A binder for this site on the Brucella recombinase has to cover a largely helical surface where small and medium-sized nonpolar side chains lie among amides and carboxylates. The chemical problem is to shield the former from water without leaving the latter buried and unpaired. The binder here is a nanobody (VHH) of 124 residues. All structures are computer models, and every effect on binding is predicted from them rather than measured.

Target sequence: MYSAFLRRQEGRKPSYDRKQLNAVQDMLAMGAGTSEIAKATGLTRQTVIRIGKDPVKADQTLKQWEPQGYDMQRKC

Starting nanobody: QVKLEESGGGLVQAGGSLRLSCAASERTDRISGMAWFRQAPGAEREFVAVITWLRDKIYYADSVKGRFTISRDNAKVTVYLQMNNLKREDTAVYFCAVTYGDVNLKAARNYVYWGQGTQVTVSS

In silico complex, binder last:
């Protein structure tokens, strides 16, 4: 059985930041193609597809690697 | 199964205002967005506006930006469309619709449940 320590280390740091994630989601919502989004954001098309497939998971993955108390999310 | 009921349509002078409401009959824990579409006689159904639950994002068709405002009620599964400065070109049946996706929200095919529609008529 894996410990909690080992489970946390099985995740990988995402290849995108908060700004890129928001841009991908906005462009996908408006119907932009994945190649267009990849060029606009500097991400691979595969990353864009993965974000679009499960945006909740993409957000949660990014949050695991962000510092706690990133207060720009709610206080601004 | 979600049932949608639109209300608030009617006859209004050009330059006037109307507020549409759409109430969902069931819990919407998995709904990702609710939208308004419209259809004029002889035309295809046209995207108007959508509000999403995940990020509270709002998107408008270019033809209504600055004149229409979509909003939702935090306590109910109810979405509103405030329509100001109405034009004759806004005359249509307005439909409320529900999506479970976050992609290509202007496309009607991505909406699963639809209301029966409410008529908006803008006179000269």

Numbering is sequential along each chain and follows no antibody scheme. At the start, the binder's CDR2 loop meets target Gln25, Asp26, Ala29, Met30 and Val56, while CDR3 runs along target Leu28 to Gly31. Each variant is made from, and compared with, the best design so far, called the parent sequence.

The first variant, Y59H, replaces a CDR2 tyrosine that hydrogen-bonds to target Asp26 and rests against Ala29 and Met30. Modelled in complex with the target, it is seemingly a weaker binder, and the parent sequence stands. No reliable bound arrangement emerges, so the histidine's contacts are unknown. Its shorter side chain may be unable to reach the carboxylate while also covering the nonpolar neighbours.

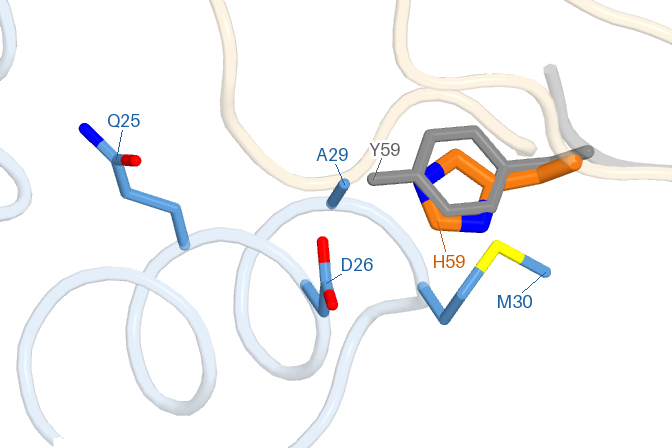
Y59H is shown with the old side chain in gray, the new one in orange, and target Gln25, Asp26, Ala29 and Met30 in blue. Here and below, any dashes link polar atoms that lie close in one sampled model; only those that persist from model to model count as bonds in the text.

K57H alters a CDR2 lysine that forms a salt bridge with the same target Asp26. Predicted affinity is diminished, and the lysine stays. This variant also cannot be placed on the target with confidence. Histidine is shorter than lysine and mostly uncharged at neutral pH, so loss of the ion pair is a reasonable explanation.

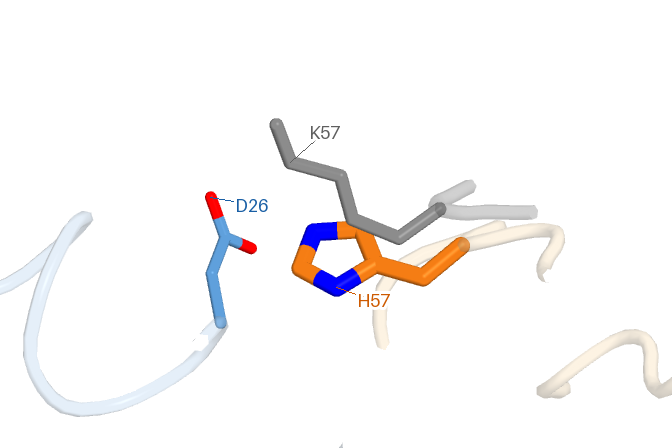
K57H is shown beside target Asp26.

In CDR3, G101T adds a side chain at a glycine that has no persistent contact with the target. The models suggest that it leaves the nanobody binding more tightly, and it joins the parent sequence. Thr101 makes no lasting contact either, although binder Tyr59 now packs against target Asp26. A branched residue may restrict the loop's flexibility, but the contacts alone do not establish why it helps.

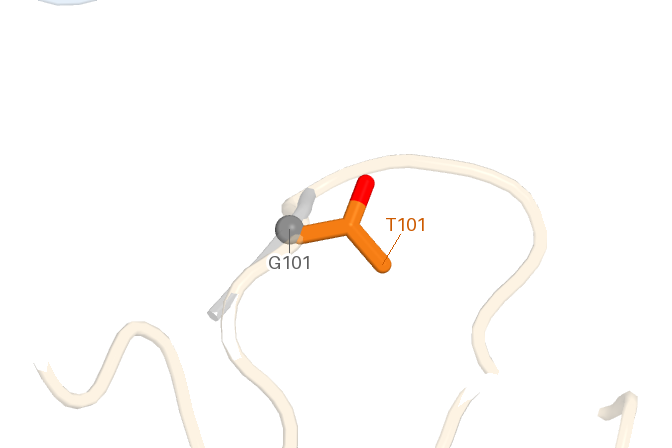
G101T is shown with no target residue near enough to draw.

V103A trims a CDR3 valine that leans on target Leu28. Introduced into this binder, it is a predicted setback for binding and is dropped. The models settle on no dependable complex. Alanine may offer too little nonpolar surface here, or it may support the loop's shape less well than valine.

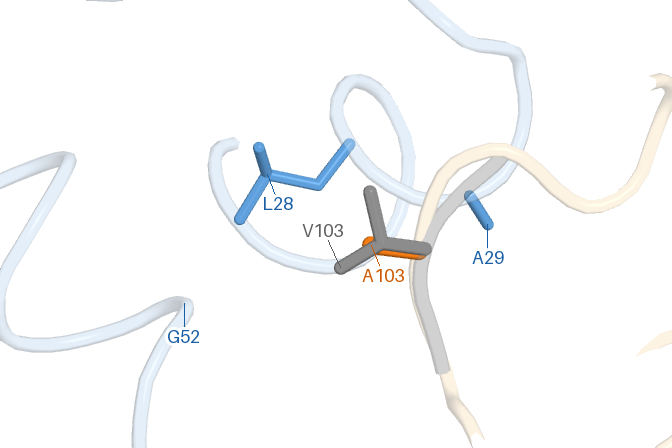
V103A is shown with target Leu28, Ala29 and Gly52.

Further along CDR3, L105H replaces a leucine that lies against target Ala29 and shares a backbone hydrogen bond with it. The modelled variant appears to be a weaker binder, so Leu105 remains. Its position on the target is uncertain. Histidine could in principle make the same backbone bond, which suggests that the difficulty lies in fitting a polar ring against the alanine's methyl group.

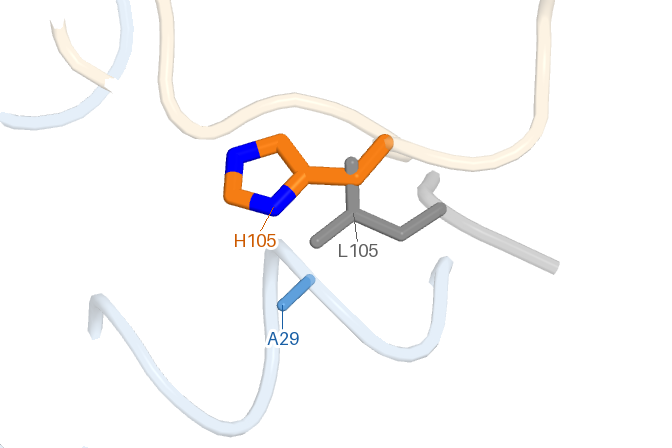
L105H is shown next to target Ala29.

D102I exchanges a CDR3 aspartate, which sits against target Pro55, for a hydrocarbon side chain. Computed affinity improves over the parent sequence, and the substitution is carried forward. Ile102 keeps the proline contact and adds a backbone hydrogen bond to target Ala29, while binder Leu54 shifts from target Val56 to Asp59. A proline ring offers a carboxylate nothing in return for shedding its water, so isoleucine is probably the better chemical match.

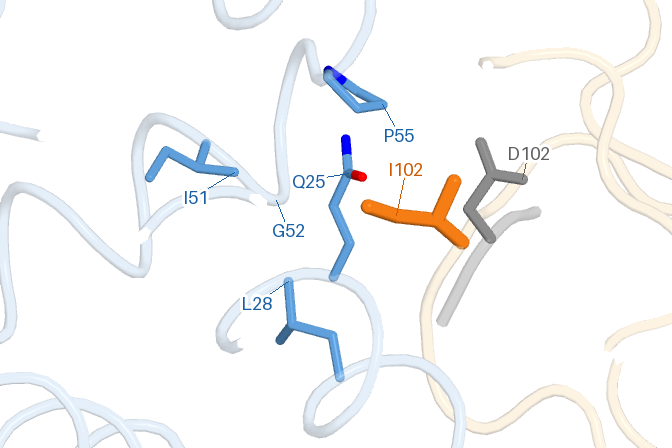
D102I is shown among target Gln25, Leu28, Ile51, Gly52 and Pro55.

S32I changes a CDR1 serine with no regular partner on the target. It is expected to leave the nanobody binding more tightly, and it is kept. Ile32 only grazes target Pro55 and Val56, but other contacts move. Binder Arg55 meets target Asn22, regains the salt bridge to Asp26 seen in the starting design, and is no longer close to the like charge of target Arg18. Binder Ile102 now packs against target Ala29, while binder Leu54 and Val103 lose their contacts with target Asp59 and Leu28, respectively. The benefit may owe more to this resettling than to the isoleucine's own light touch.

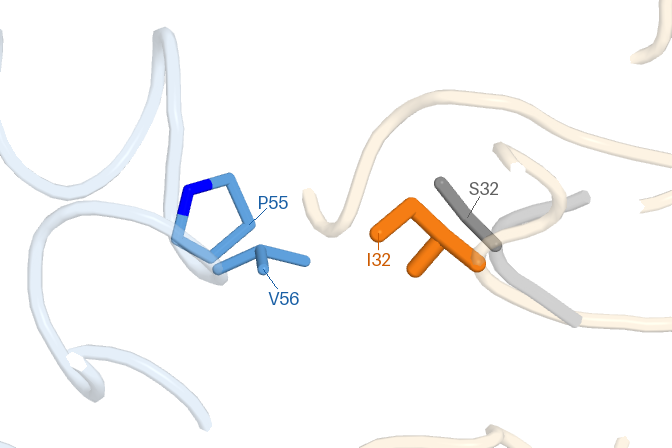
S32I is shown with target Pro55 and Val56.

Y100T removes an aromatic ring from a CDR3 position that does not consistently touch the target. In this binder it is a neutral change for predicted binding, and the parent sequence keeps its tyrosine. Threonine finds no steady partner either, consistent with a side chain that contributes little to the interface.

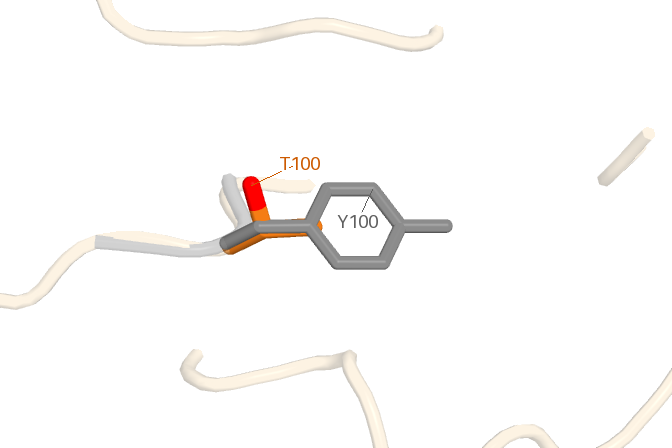
Y100T is shown without target residues, none being close enough.

D29S removes a negative charge from binder Asp29, a CDR1 residue without lasting target contacts. Modelled with the target, the variant seems no different as a binder and is not adopted. Ser29 likewise stays unengaged, so the charge at this position probably matters little.

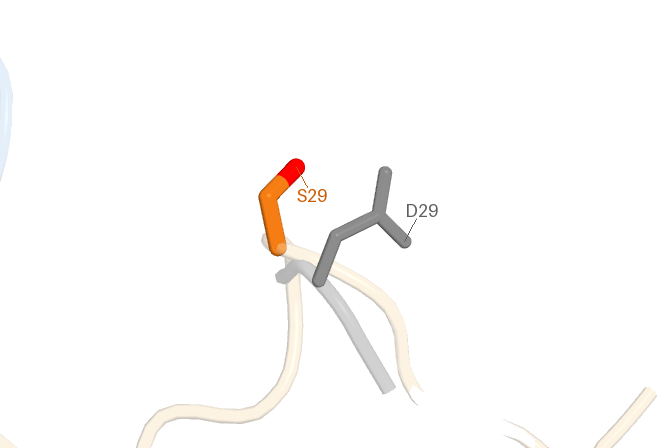
D29S is shown with no target residue within drawing range.

Y59R puts a cation in place of the CDR2 tyrosine that bonds to target Asp26 and covers Ala29 and Met30. Predicted affinity falls relative to the parent sequence, and Tyr59 is retained. Arg59 does form a salt bridge with Asp26 and still touches Ala29, but neither it nor binder Lys106 now contacts target Met30. The new ion pair apparently cannot repay the lost packing. Together with the histidine result, this suggests that tyrosine's combination of ring and hydroxyl suits the position.

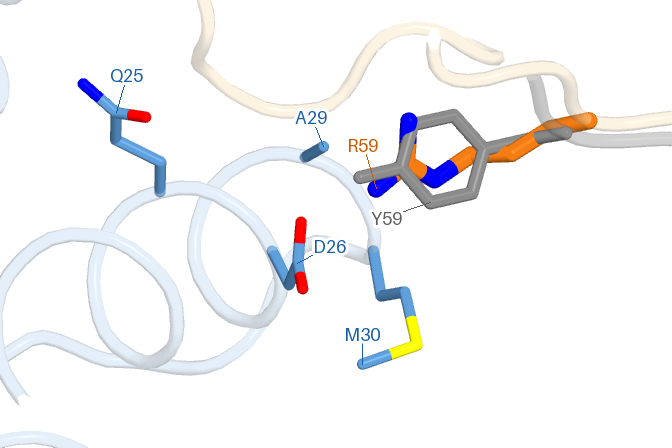
Y59R is shown with target Gln25, Asp26, Ala29 and Met30.

The next variant combines G33A in CDR1 with W53E in CDR2, where neither original residue holds a steady target contact. By prediction, the pair leaves the nanobody binding more tightly, and both enter the parent sequence. Neither new residue engages the target consistently, though binder Leu54 recovers its contact with target Asp59. An indirect effect on loop shape is possible, but the credit cannot be assigned to either substitution.

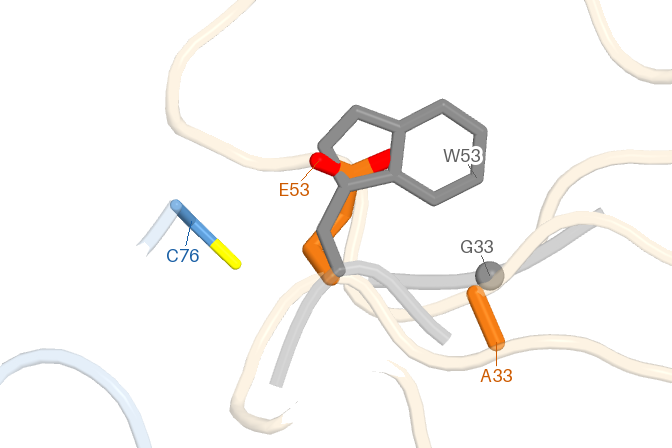
W53E and G33A are shown with target Cys76.

I32R and Y59A together replace the CDR1 isoleucine that brushes target Pro55 and Val56 and the CDR2 tyrosine that engages target Asp26, Ala29 and Met30. Introduced into this binder, they are a large setback for predicted binding, and neither is kept. No trustworthy binding geometry is found. Losing the tyrosine would fit the earlier results at that position, but a charge introduced beside nonpolar residues could also contribute.

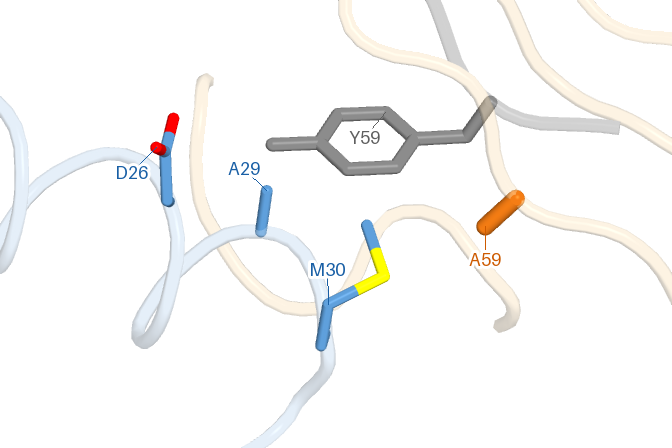
Y59A is shown with target Asp26, Ala29 and Met30.

I102N places an amide at the CDR3 isoleucine, which by now nestles against target Gln25, Leu28, Ala29, Gly52 and Pro55 and keeps its backbone bond to Ala29. In the modelled complex the variant is seemingly a weaker binder, and it is set aside. Asn102 preserves the backbone bond but packs only against Pro55, while binder Val103 returns to target Leu28. Since the hydrogen bond survives, the loss probably reflects poorer nonpolar coverage by the side chain.

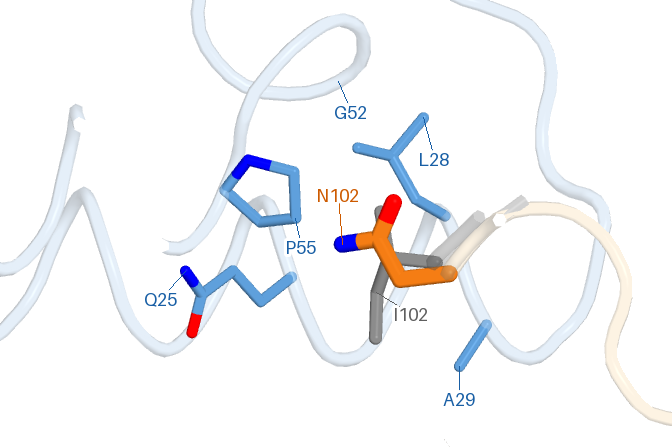
I102N is shown among target Gln25, Leu28, Ala29, Gly52 and Pro55.

R55S shortens the CDR2 arginine that lies against target Asn22 and pairs with Asp26. Computed affinity is greatly diminished, and Arg55 stays. Ser55 makes neither contact and merely skims target Gln25. Serine lacks both the reach and the charge, and binder Lys57 apparently cannot compensate.

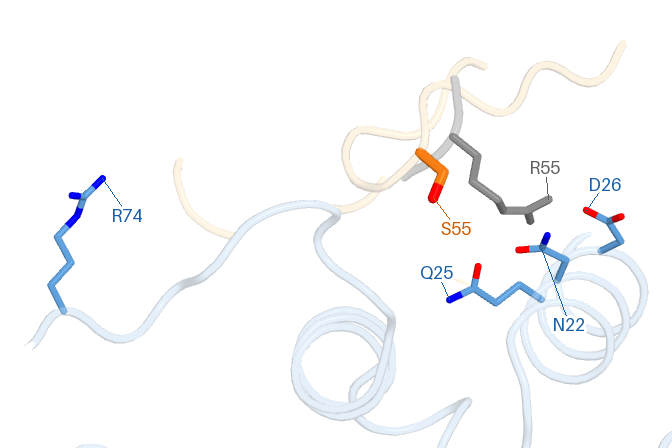
R55S is shown with target Asn22, Gln25, Asp26 and Arg74.

Within CDR2, L54V and Y59D jointly change the leucine that contacts target Pro55, Val56 and Asp59 and the tyrosine that spans target Asp26, Ala29 and Met30. They are predicted to leave the nanobody binding far less tightly, and both are discarded. Val54 has only glancing contact with target Gln25 and Val56. The binder's new aspartate scarcely reaches target Met30, which also loses its contact with binder Lys106. Repulsion from target Asp26 and thinner packing are both plausible causes, though this variant cannot separate the two substitutions.

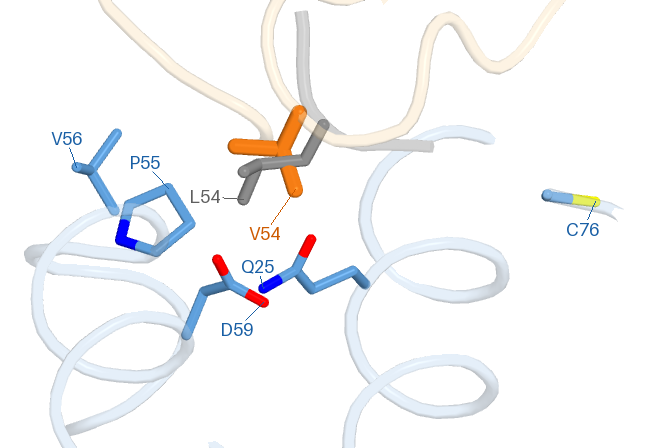
L54V is shown with target Gln25, Pro55, Val56, Asp59 and Cys76.

I102D restores the original aspartate in place of the CDR3 isoleucine that fits against target Gln25, Leu28, Ala29, Gly52 and Pro55. In the current parent sequence it is a major setback for predicted binding, so Ile102 remains. The models give no reliable placement. As with asparagine, a polar group seems ill suited to this patch, and a charge would cost more to bury. The starting design accommodates aspartate, so the intervening substitutions may have made the interface more dependent on isoleucine.

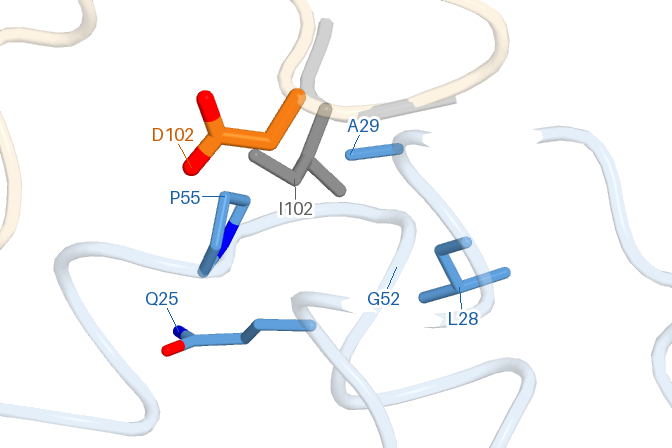
I102D is shown with target Gln25, Leu28, Ala29, Gly52 and Pro55.

L54F enlarges the CDR2 leucine that rests on target Pro55, Val56 and Asp59. Modelled against the target, the variant appears to bind more weakly and is not taken forward. Phe54 keeps Pro55 and reaches target Gln25, but gives up Val56 and Asp59. The flat, bulkier ring probably cannot follow this helix as leucine does.

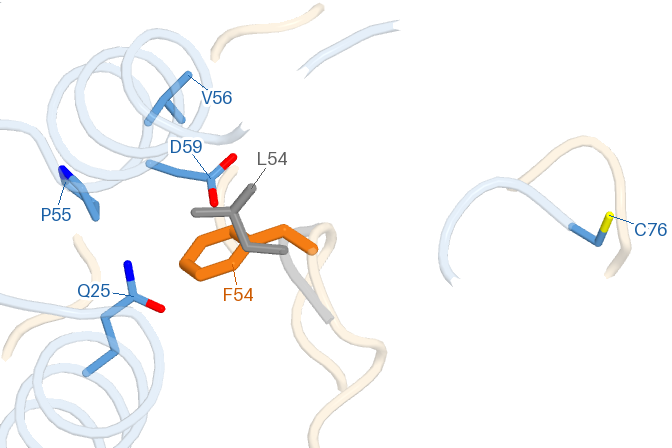
L54F is shown with target Gln25, Pro55, Val56, Asp59 and Cys76.

The best design overall carries S32I, G33A, W53E, G101T and D102I. It is predicted to bind far better than the starting nanobody, and its interface is modelled with confidence.

Final sequence: QVKLEESGGGLVQAGGSLRLSCAASERTDRIIAMAWFRQAPGAEREFVAVITELRDKIYYADSVKGRFTISRDNAKVTVYLQMNNLKREDTAVYFCAVTYTIVNLKAARNYVYWGQGTQVTVSS

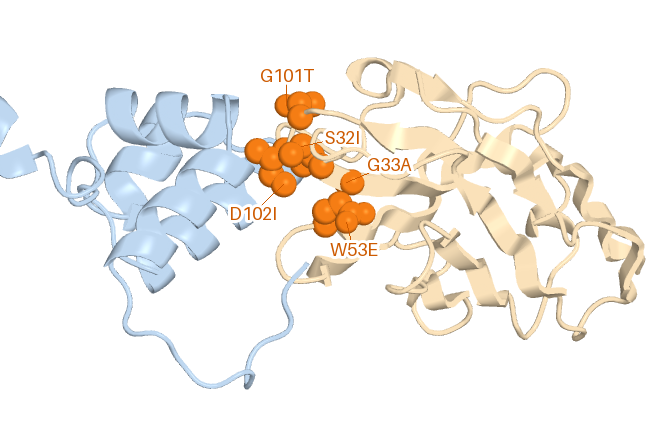
The whole final complex is shown with the target in pale blue, the binder in pale orange, and the side chains that differ from the start as orange spheres.

The predictions favor a binder that surrounds target Asp26 with positive charge and hydrogen-bond donors. Binder Arg55 and Lys57 supply long cationic side chains, and Tyr59 adds a hydroxyl while covering target Ala29 and Met30. On the nonpolar part of the site, aliphatic residues are preferred: isoleucine at binder position 102, against the patch around target Leu28, Gly52 and Pro55, and leucine at position 54, along target Pro55, Val56 and Asp59. Binder Asn104 and Leu105 hydrogen-bond through their backbones to target Leu28 and Ala29, and binder Lys106 rests on target Met30, although positions 104 and 106 are untested.

The models also favor keeping binder Ile32, Thr101, Val103 and the Ala33 and Glu53 pair, despite their having little direct contact in the final complex, while positions 29 and 100 tolerate the substitutions tried. They argue against a polar or acidic residue at binder position 102, histidine at 105, phenylalanine at 54, replacing the tyrosine at 59, and giving up the long, positively charged side chains at 55 and 57.